A histidine on a helix of the target lysozyme sat at the heart of this binding site, where residues from two loops of a nanobody (VHH) met it. Nearby lay helical leucines, exposed glutamates and a greasy stretch at the end of the target chain. The structures and binding effects described here were all computed, never measured.

The target sequence: MADAGMDVLRLAGEVLRDTDDAAAAAHRFEALASWVFNLGATNLSSSTMLKRIKEKRWEDAAREMLRWDKATVDGVKKTLPGLTKRRQSEAHYFLTGEVVIF

The starting nanobody, numbered sequentially along its chain: EVQLVESGGGLVQAGGSLRLSCAASGSISNLIAMGWYRQAPGKQRVVVASITRGGLTIYSNSVKGRFTISRDNAKNTVYLQMNSLKPEDTAVYYCWLKLGGRRNYWGQGTQVTVSS

The predicted pose of the binder on its target:
Amino acid sequence: MADAGMDVLRLAGEVLRDTDDAAAAAHRFEALASWVFNLGATNLSSSTMLKRIKEKRWEDAAREMLRWDKATVDGVKKTLPGLTKRRQSEAHYFLTGEVVIF
Amino acid sequence: EVQLVESGGGLVQAGGSLRLSCAASGSISNLIAMGWYRQAPGKQRVVVASITRGGLTIYSNSVKGRFTISRDNAKNTVYLQMNSLKPEDTAVYYCWLKLGGRRNYWGQGTQVTVSS
């Protein structure tokens, strides 16, 4: 998580800190760190999700977070239920600050 | 100060449908999300569905495709349309409201019982 957190700060730190809502900044950062830990900084850096984050379109960013629930299994890209659950919890925490397991 | 009033629960046969409603009243400011949780006998309360201020819906996997959450912005009311009900959906369903400033509100709960 520490390395993922540093990647989030490098890629999105300026926009995340540019707010008067310290609690929102904190749970947005934490959700992104969880996402990056699982999916990697390269995926964040090239994502539509990061574009929405930089525009402060938080709902749209969360919608993009939810899309990242697939993995390649035997050469085929498939939705994995465990990834879907993780993305749902991350997106919910990103927007609300509530830890919820879907 | 916010109050949540749930309605629409009851007894239904498996395969049936119910529609839950929850009206929020009082000082609603900085709305973040509304949603539904449920608690089955002997189990902990778990999320069923949530809908954010901007309309993003998130469902638990156990209800995805069968339940639909929606909101009437003008009335501060959230709905849960429950189709294809199963005995495992039997629970007390609670309305939930999240406002800014770390404020959470819960309804009193409405019983849903699905008989086989």

That histidine, H92, took a hydrogen bond from the binder's S50 and lay against its I58 and W96. The binder's CDR2 also reached the target's E59, Q88 and neighbouring helical surface, CDR3 met the target's E98, and framework residue V47 rested on the target's V100 and F102. Each variant was made from the best design so far, the incumbent, and compared with it.

The first mutation was L56V, in CDR2, where leucine lay against the target's A62, R63 and L66. When it was introduced, the predicted complex was weaker. Valine touched the target's E59, R63 and L95 but missed A62 and L66. Despite new contacts from the binder's T52 and I58, the shorter side chain probably filled this patch less well.

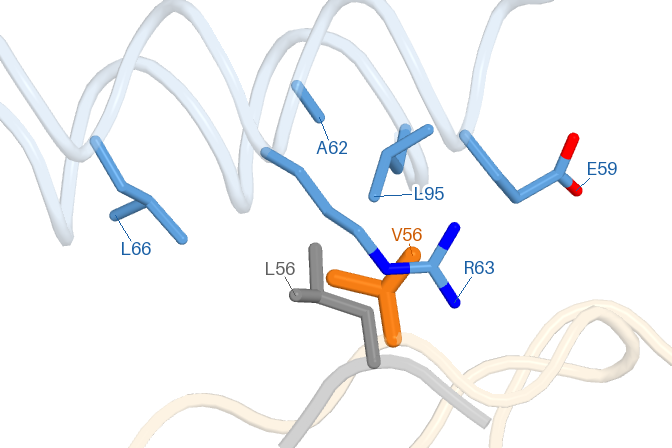
L56V beside the target's E59, A62, R63, L66 and L95, with the old side chain gray, the new one orange and target residues blue. Only one of the repeated predictions is pictured each time, with dashes for its possible hydrogen bonds; a bond that most other predictions lack is treated as absent in the text.

L56R put a long, positive side chain in place of the same leucine. From what the model said, it likely diminished binding greatly. No reliable pose emerged, so there were no contacts to read, but burying a charge beside the target's own R63 would plausibly be costly.

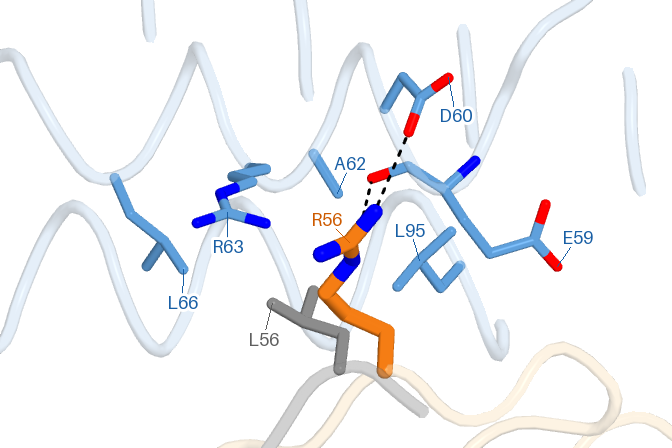
L56R with the target's E59, D60, A62, R63, L66 and L95.

N104D changed a CDR3 asparagine that hydrogen-bonded to the target's E98. According to the prediction, it made the binder worse at holding the target. Aspartate has nearly the same shape, but it set a negative charge next to the glutamate, and repulsion was the likely cause.

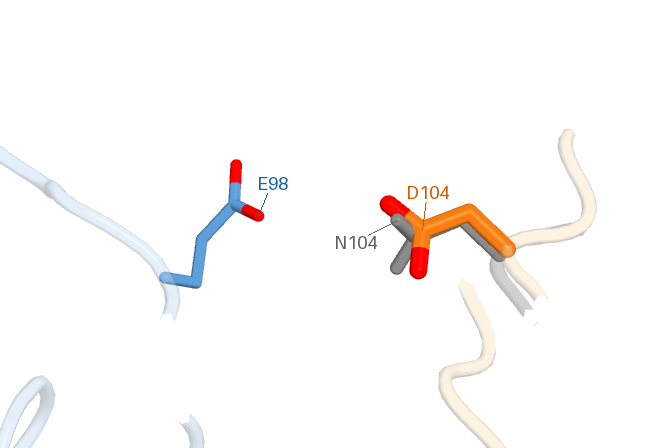
N104D next to the target's E98.

Y59E replaced a CDR2 tyrosine whose backbone hydrogen-bonded to the target's Q88. Under this mutation, the modelled interface became neither stronger nor weaker. The bond survived, as one made by the main chain can, and small contact gains elsewhere made no evident difference. The starting design remained the incumbent.

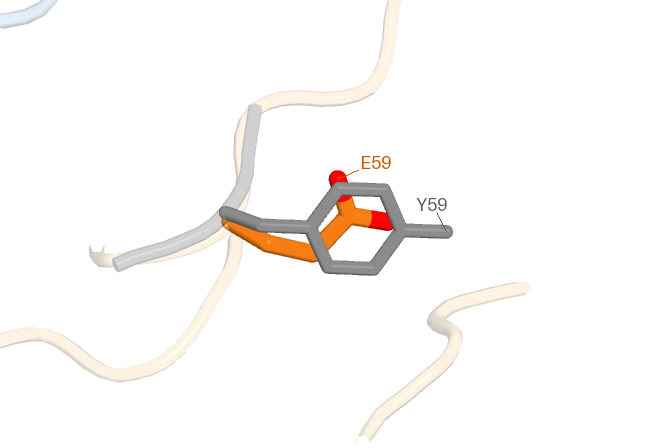
Y59E on the binder, with no target residue close enough to draw.

K98D reversed the charge of a CDR3 lysine that lay along the target's E98 and formed a salt bridge with it. This left the predicted hold on the target far looser than the incumbent's. The model could not place the binder with confidence, probably because an attraction had become a repulsion.

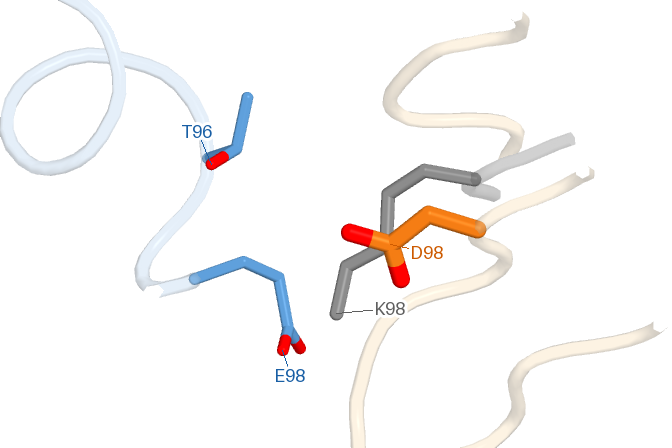
K98D near the target's T96 and E98.

A33M lengthened a CDR1 alanine that only grazed the target's T96. Predicted binding by this variant surpassed that of the incumbent, and it was carried forward. Methionine reached the target's H92, L95 and T96, apparently filling space that alanine had left empty.

The framework engaged more too: the binder's Y37 met the target's V100, while V46 touched the target's I101 and V47 made a backbone-to-backbone hydrogen bond with it. These gains seemed to outweigh the loss of the binder's I32 contact with T96 and of its S50 bond and I58 contact with H92.

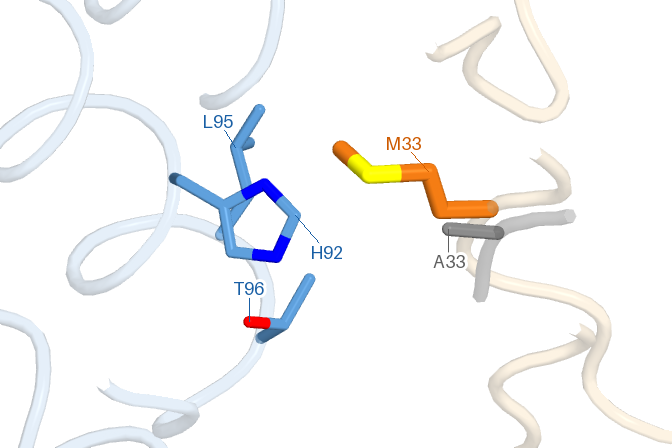
A33M with the target's H92, L95 and T96.

L56Q offered a neutral, polar replacement for the CDR2 leucine, which now touched the target's A62 and R63. When it was introduced, the modelled complex was weaker. Glutamine lay against the target's E59 and R63 and hydrogen-bonded to D60, but it left A62, and the binder's I58 lost the target's L66. An exposed hydrogen bond was probably poor payment for a snug nonpolar fit.

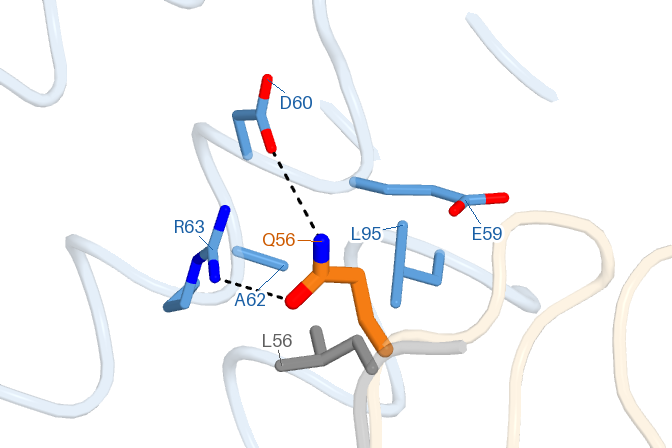
L56Q among the target's E59, D60, A62, R63 and L95.

I32Q/G54S paired two mutations. In CDR1, I32 only brushed the target's L95 and T96, and in CDR2, the G54 backbone hydrogen-bonded to the target's E59. From what the model said, the pair likely diminished binding. Glutamine stayed as marginal as isoleucine, and serine kept the backbone bond while adding its own to that glutamate. The binder's K98 lost its salt bridge, which may explain the decline, though neither mutation could be singled out.

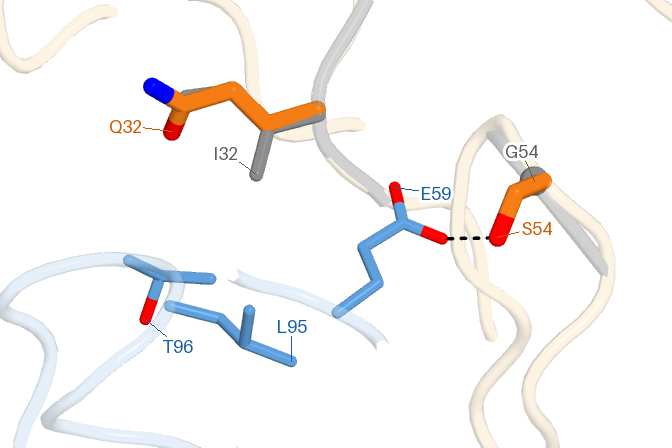
I32Q/G54S with the target's E59, L95 and T96.

W96L/N104H altered two CDR3 residues, the tryptophan resting on the target's H92 and the asparagine bonded to its E98. According to the prediction, the pair made the binder much worse at holding the target. Leucine found no lasting contact, and histidine scarcely reached E98. The binder's I32 and I58 regained old contacts, but M33 lost the target's L95, and Y37 and V46 let go of the target's tail. Removing the broad ring from H92 was a plausible cause, although the two mutations were not separated.

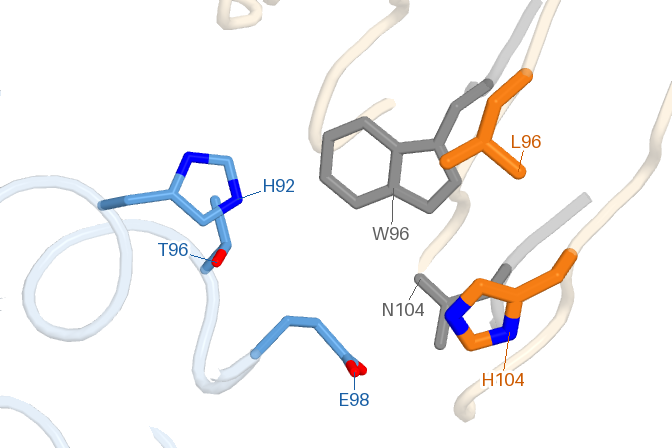
W96L/N104H with the target's H92, T96 and E98.

S50G/K98Y changed the CDR2 serine, now just skimming the target's H92, and the CDR3 lysine, which touched the target's T96 and formed the salt bridge to E98. Under this pair, the predicted interface became far weaker. The binder adopted a different pose, with glycine making no stable contact and tyrosine lying against the target's R17. Either mutation might have unseated it.

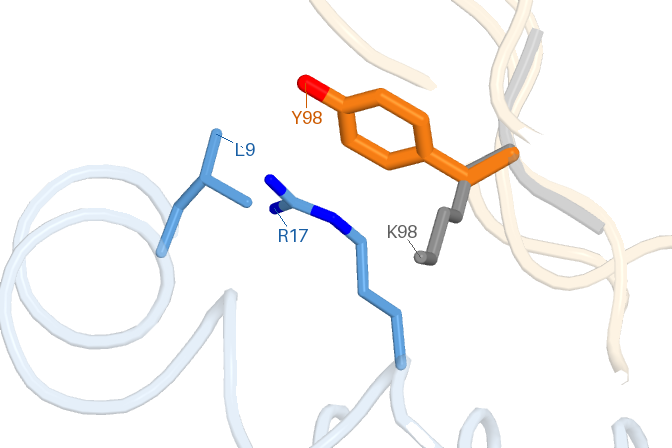
K98Y near the target's L9 and R17, with the old binder laid onto the new pose.

S50G was then tried alone, removing only that lightly touching serine side chain. It left the modelled hold far looser than the incumbent's. Glycine had no lasting contact, the binder's M33 lost the target's L95, and its V46 and V47 lost their links to the target's I101. Serine's own slight contact hardly explained this, so it may have steadied the surrounding structure. Since S50G sufficed for a large predicted loss, the previous variant said little about K98Y.

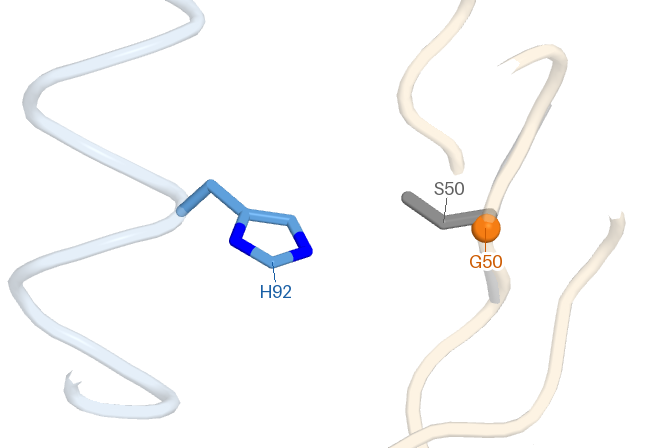
S50G beside the target's H92.

N104P exchanged the CDR3 asparagine, with its hydrogen bond to the target's E98, for proline. Computed binding by this variant exceeded that of the incumbent, so it took over, carrying A33M/N104P. Proline could not donate that bond and instead nestled against E98. Its ring may have suited the glutamate's carbon stem while stiffening the loop.

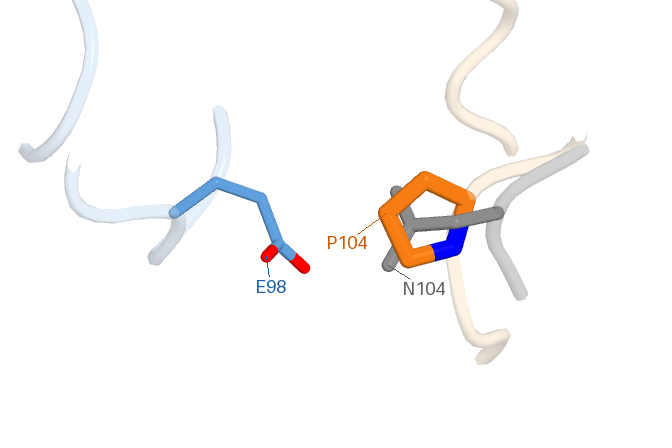
N104P next to the target's E98.

L56Y brought an aromatic ring to the CDR2 position where leucine contacted the target's A62, R63 and L66. When it was introduced, the predicted complex was weaker. Tyrosine kept R63 and L66, and the binder's W96 picked up the target's E98, but A62 was lost, as it had been with valine and glutamine. The patch seemed to favor leucine's particular shape.

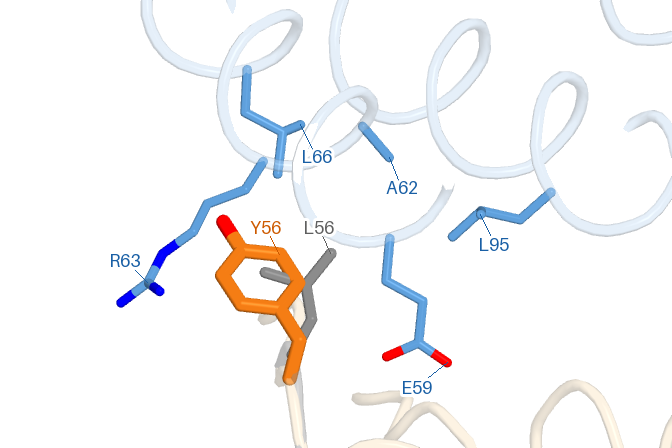
L56Y with the target's E59, A62, R63, L66 and L95.

P104G swapped the proline resting on the target's E98 for the most flexible residue. From what the model said, this likely diminished binding. Glycine hardly reached E98, and the binder's K98 no longer lay closely along it either. That fitted the idea that proline supplied both contact surface and order in the loop.

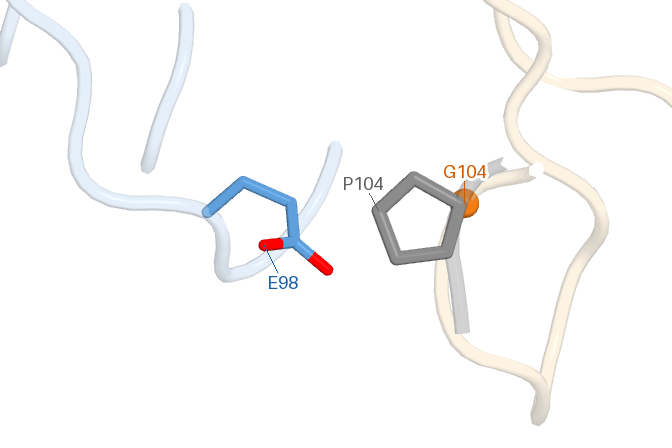
P104G beside the target's E98.

M33A/P104V restored alanine where the CDR1 methionine covered the target's H92, L95 and T96, and put valine where the CDR3 proline met E98. According to the prediction, the binder became much worse at holding the target. Alanine only grazed T96, and valine only grazed E98. The binder's I32 returned to T96 and its K98 traded close contact with that residue for a hydrogen bond to its backbone, while I58 lost the target's L66. Thinner packing at both mutated sites may have contributed.

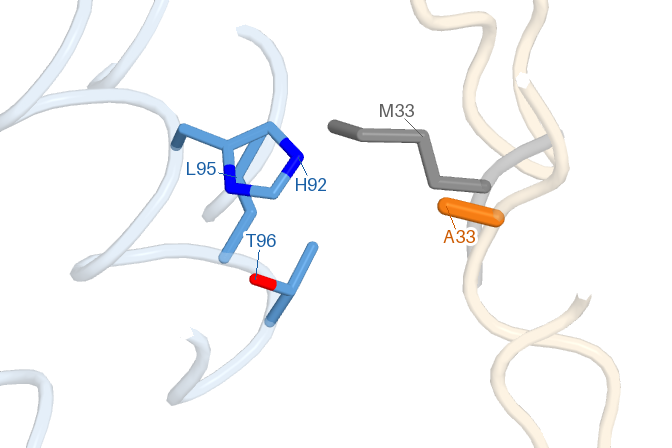
M33A with the target's H92, L95 and T96.

Y59V/R102K combined a change at the CDR2 tyrosine, bonded through its backbone to the target's Q88, with one at a CDR3 arginine that had no persistent target contact. Under this pair, the modelled interface became stronger, and the variant became the incumbent. Valine kept the backbone bond and lysine stayed off the target, so the contacts did not explain the gain, and neither mutation could claim it alone.

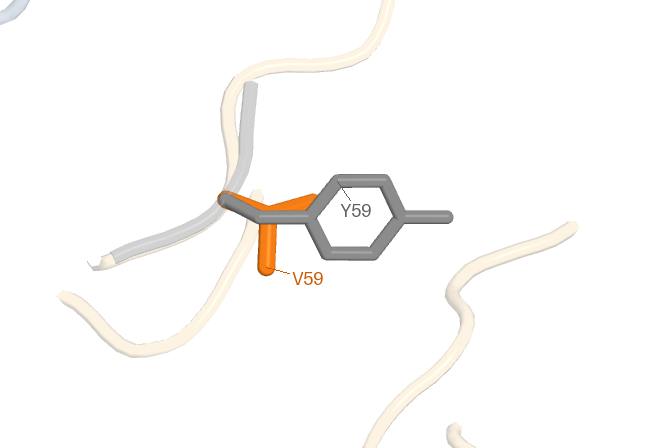
Y59V on the binder, with no target residue near enough to show.

M33A/R53G again removed the methionine from the target's H92, L95 and T96, this time along with a CDR2 arginine that only brushed the target's E59. It left the predicted hold far looser than the incumbent's. Alanine and glycine made only glancing contacts, and the binder's I32 moved back onto T96. Both variants containing M33A fared badly, which pointed toward methionine given its earlier gain alone, although R53G may have shared the cost.

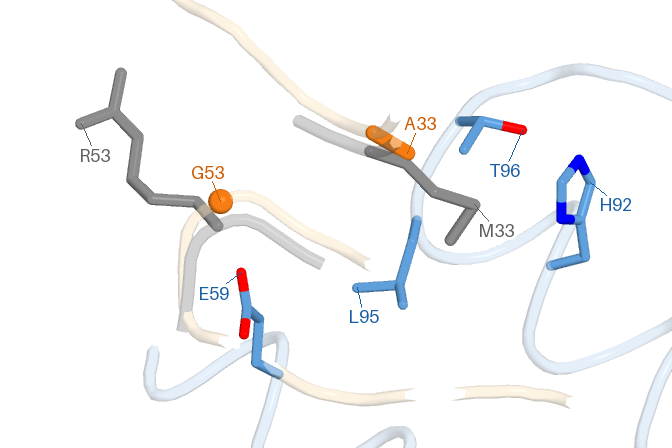
M33A/R53G with the target's E59, H92, L95 and T96.

The best design overall carried A33M/Y59V/R102K/N104P. It was predicted to bind far better than the starting nanobody, with a confidently modelled interface.

Its sequence: EVQLVESGGGLVQAGGSLRLSCAASGSISNLIMMGWYRQAPGKQRVVVASITRGGLTIVSNSVKGRFTISRDNAKNTVYLQMNSLKPEDTAVYYCWLKLGGKRPYWGQGTQVTVSS

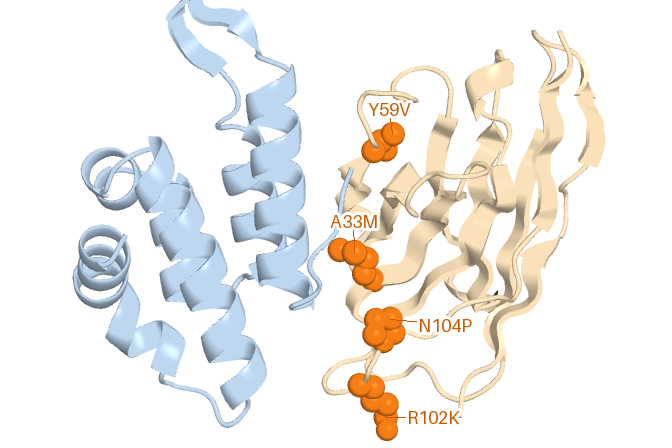
The final complex, with the target pale blue, the binder pale orange and side chains that differ from the start as orange spheres.

The predictions favored a binder that covered the target's H92, L95 and T96 with ample nonpolar side chains: methionine at position 33, with W96 alongside on the histidine. At binder position 56, leucine suited the target's A62, R63 and L66 better than the shorter, polar, charged or aromatic alternatives tried. At the target's E98, they favored lysine at binder position 98 for the salt bridge and proline at 104 for close packing.

Around that core, the binder's T52 and G54 hydrogen-bonded to the target's E59, its I58 lay against L66, Q88 and F102, and its framework Y37, V46 and V47 held the target's tail from V100 to F102. Binder position 59 reached Q88 through its backbone and accepted quite different side chains. The predictions argued against acidic residues facing the target's E98, arginine beside its R63, glycine at binder positions 50 and 104, and shrinking the side chains that covered H92.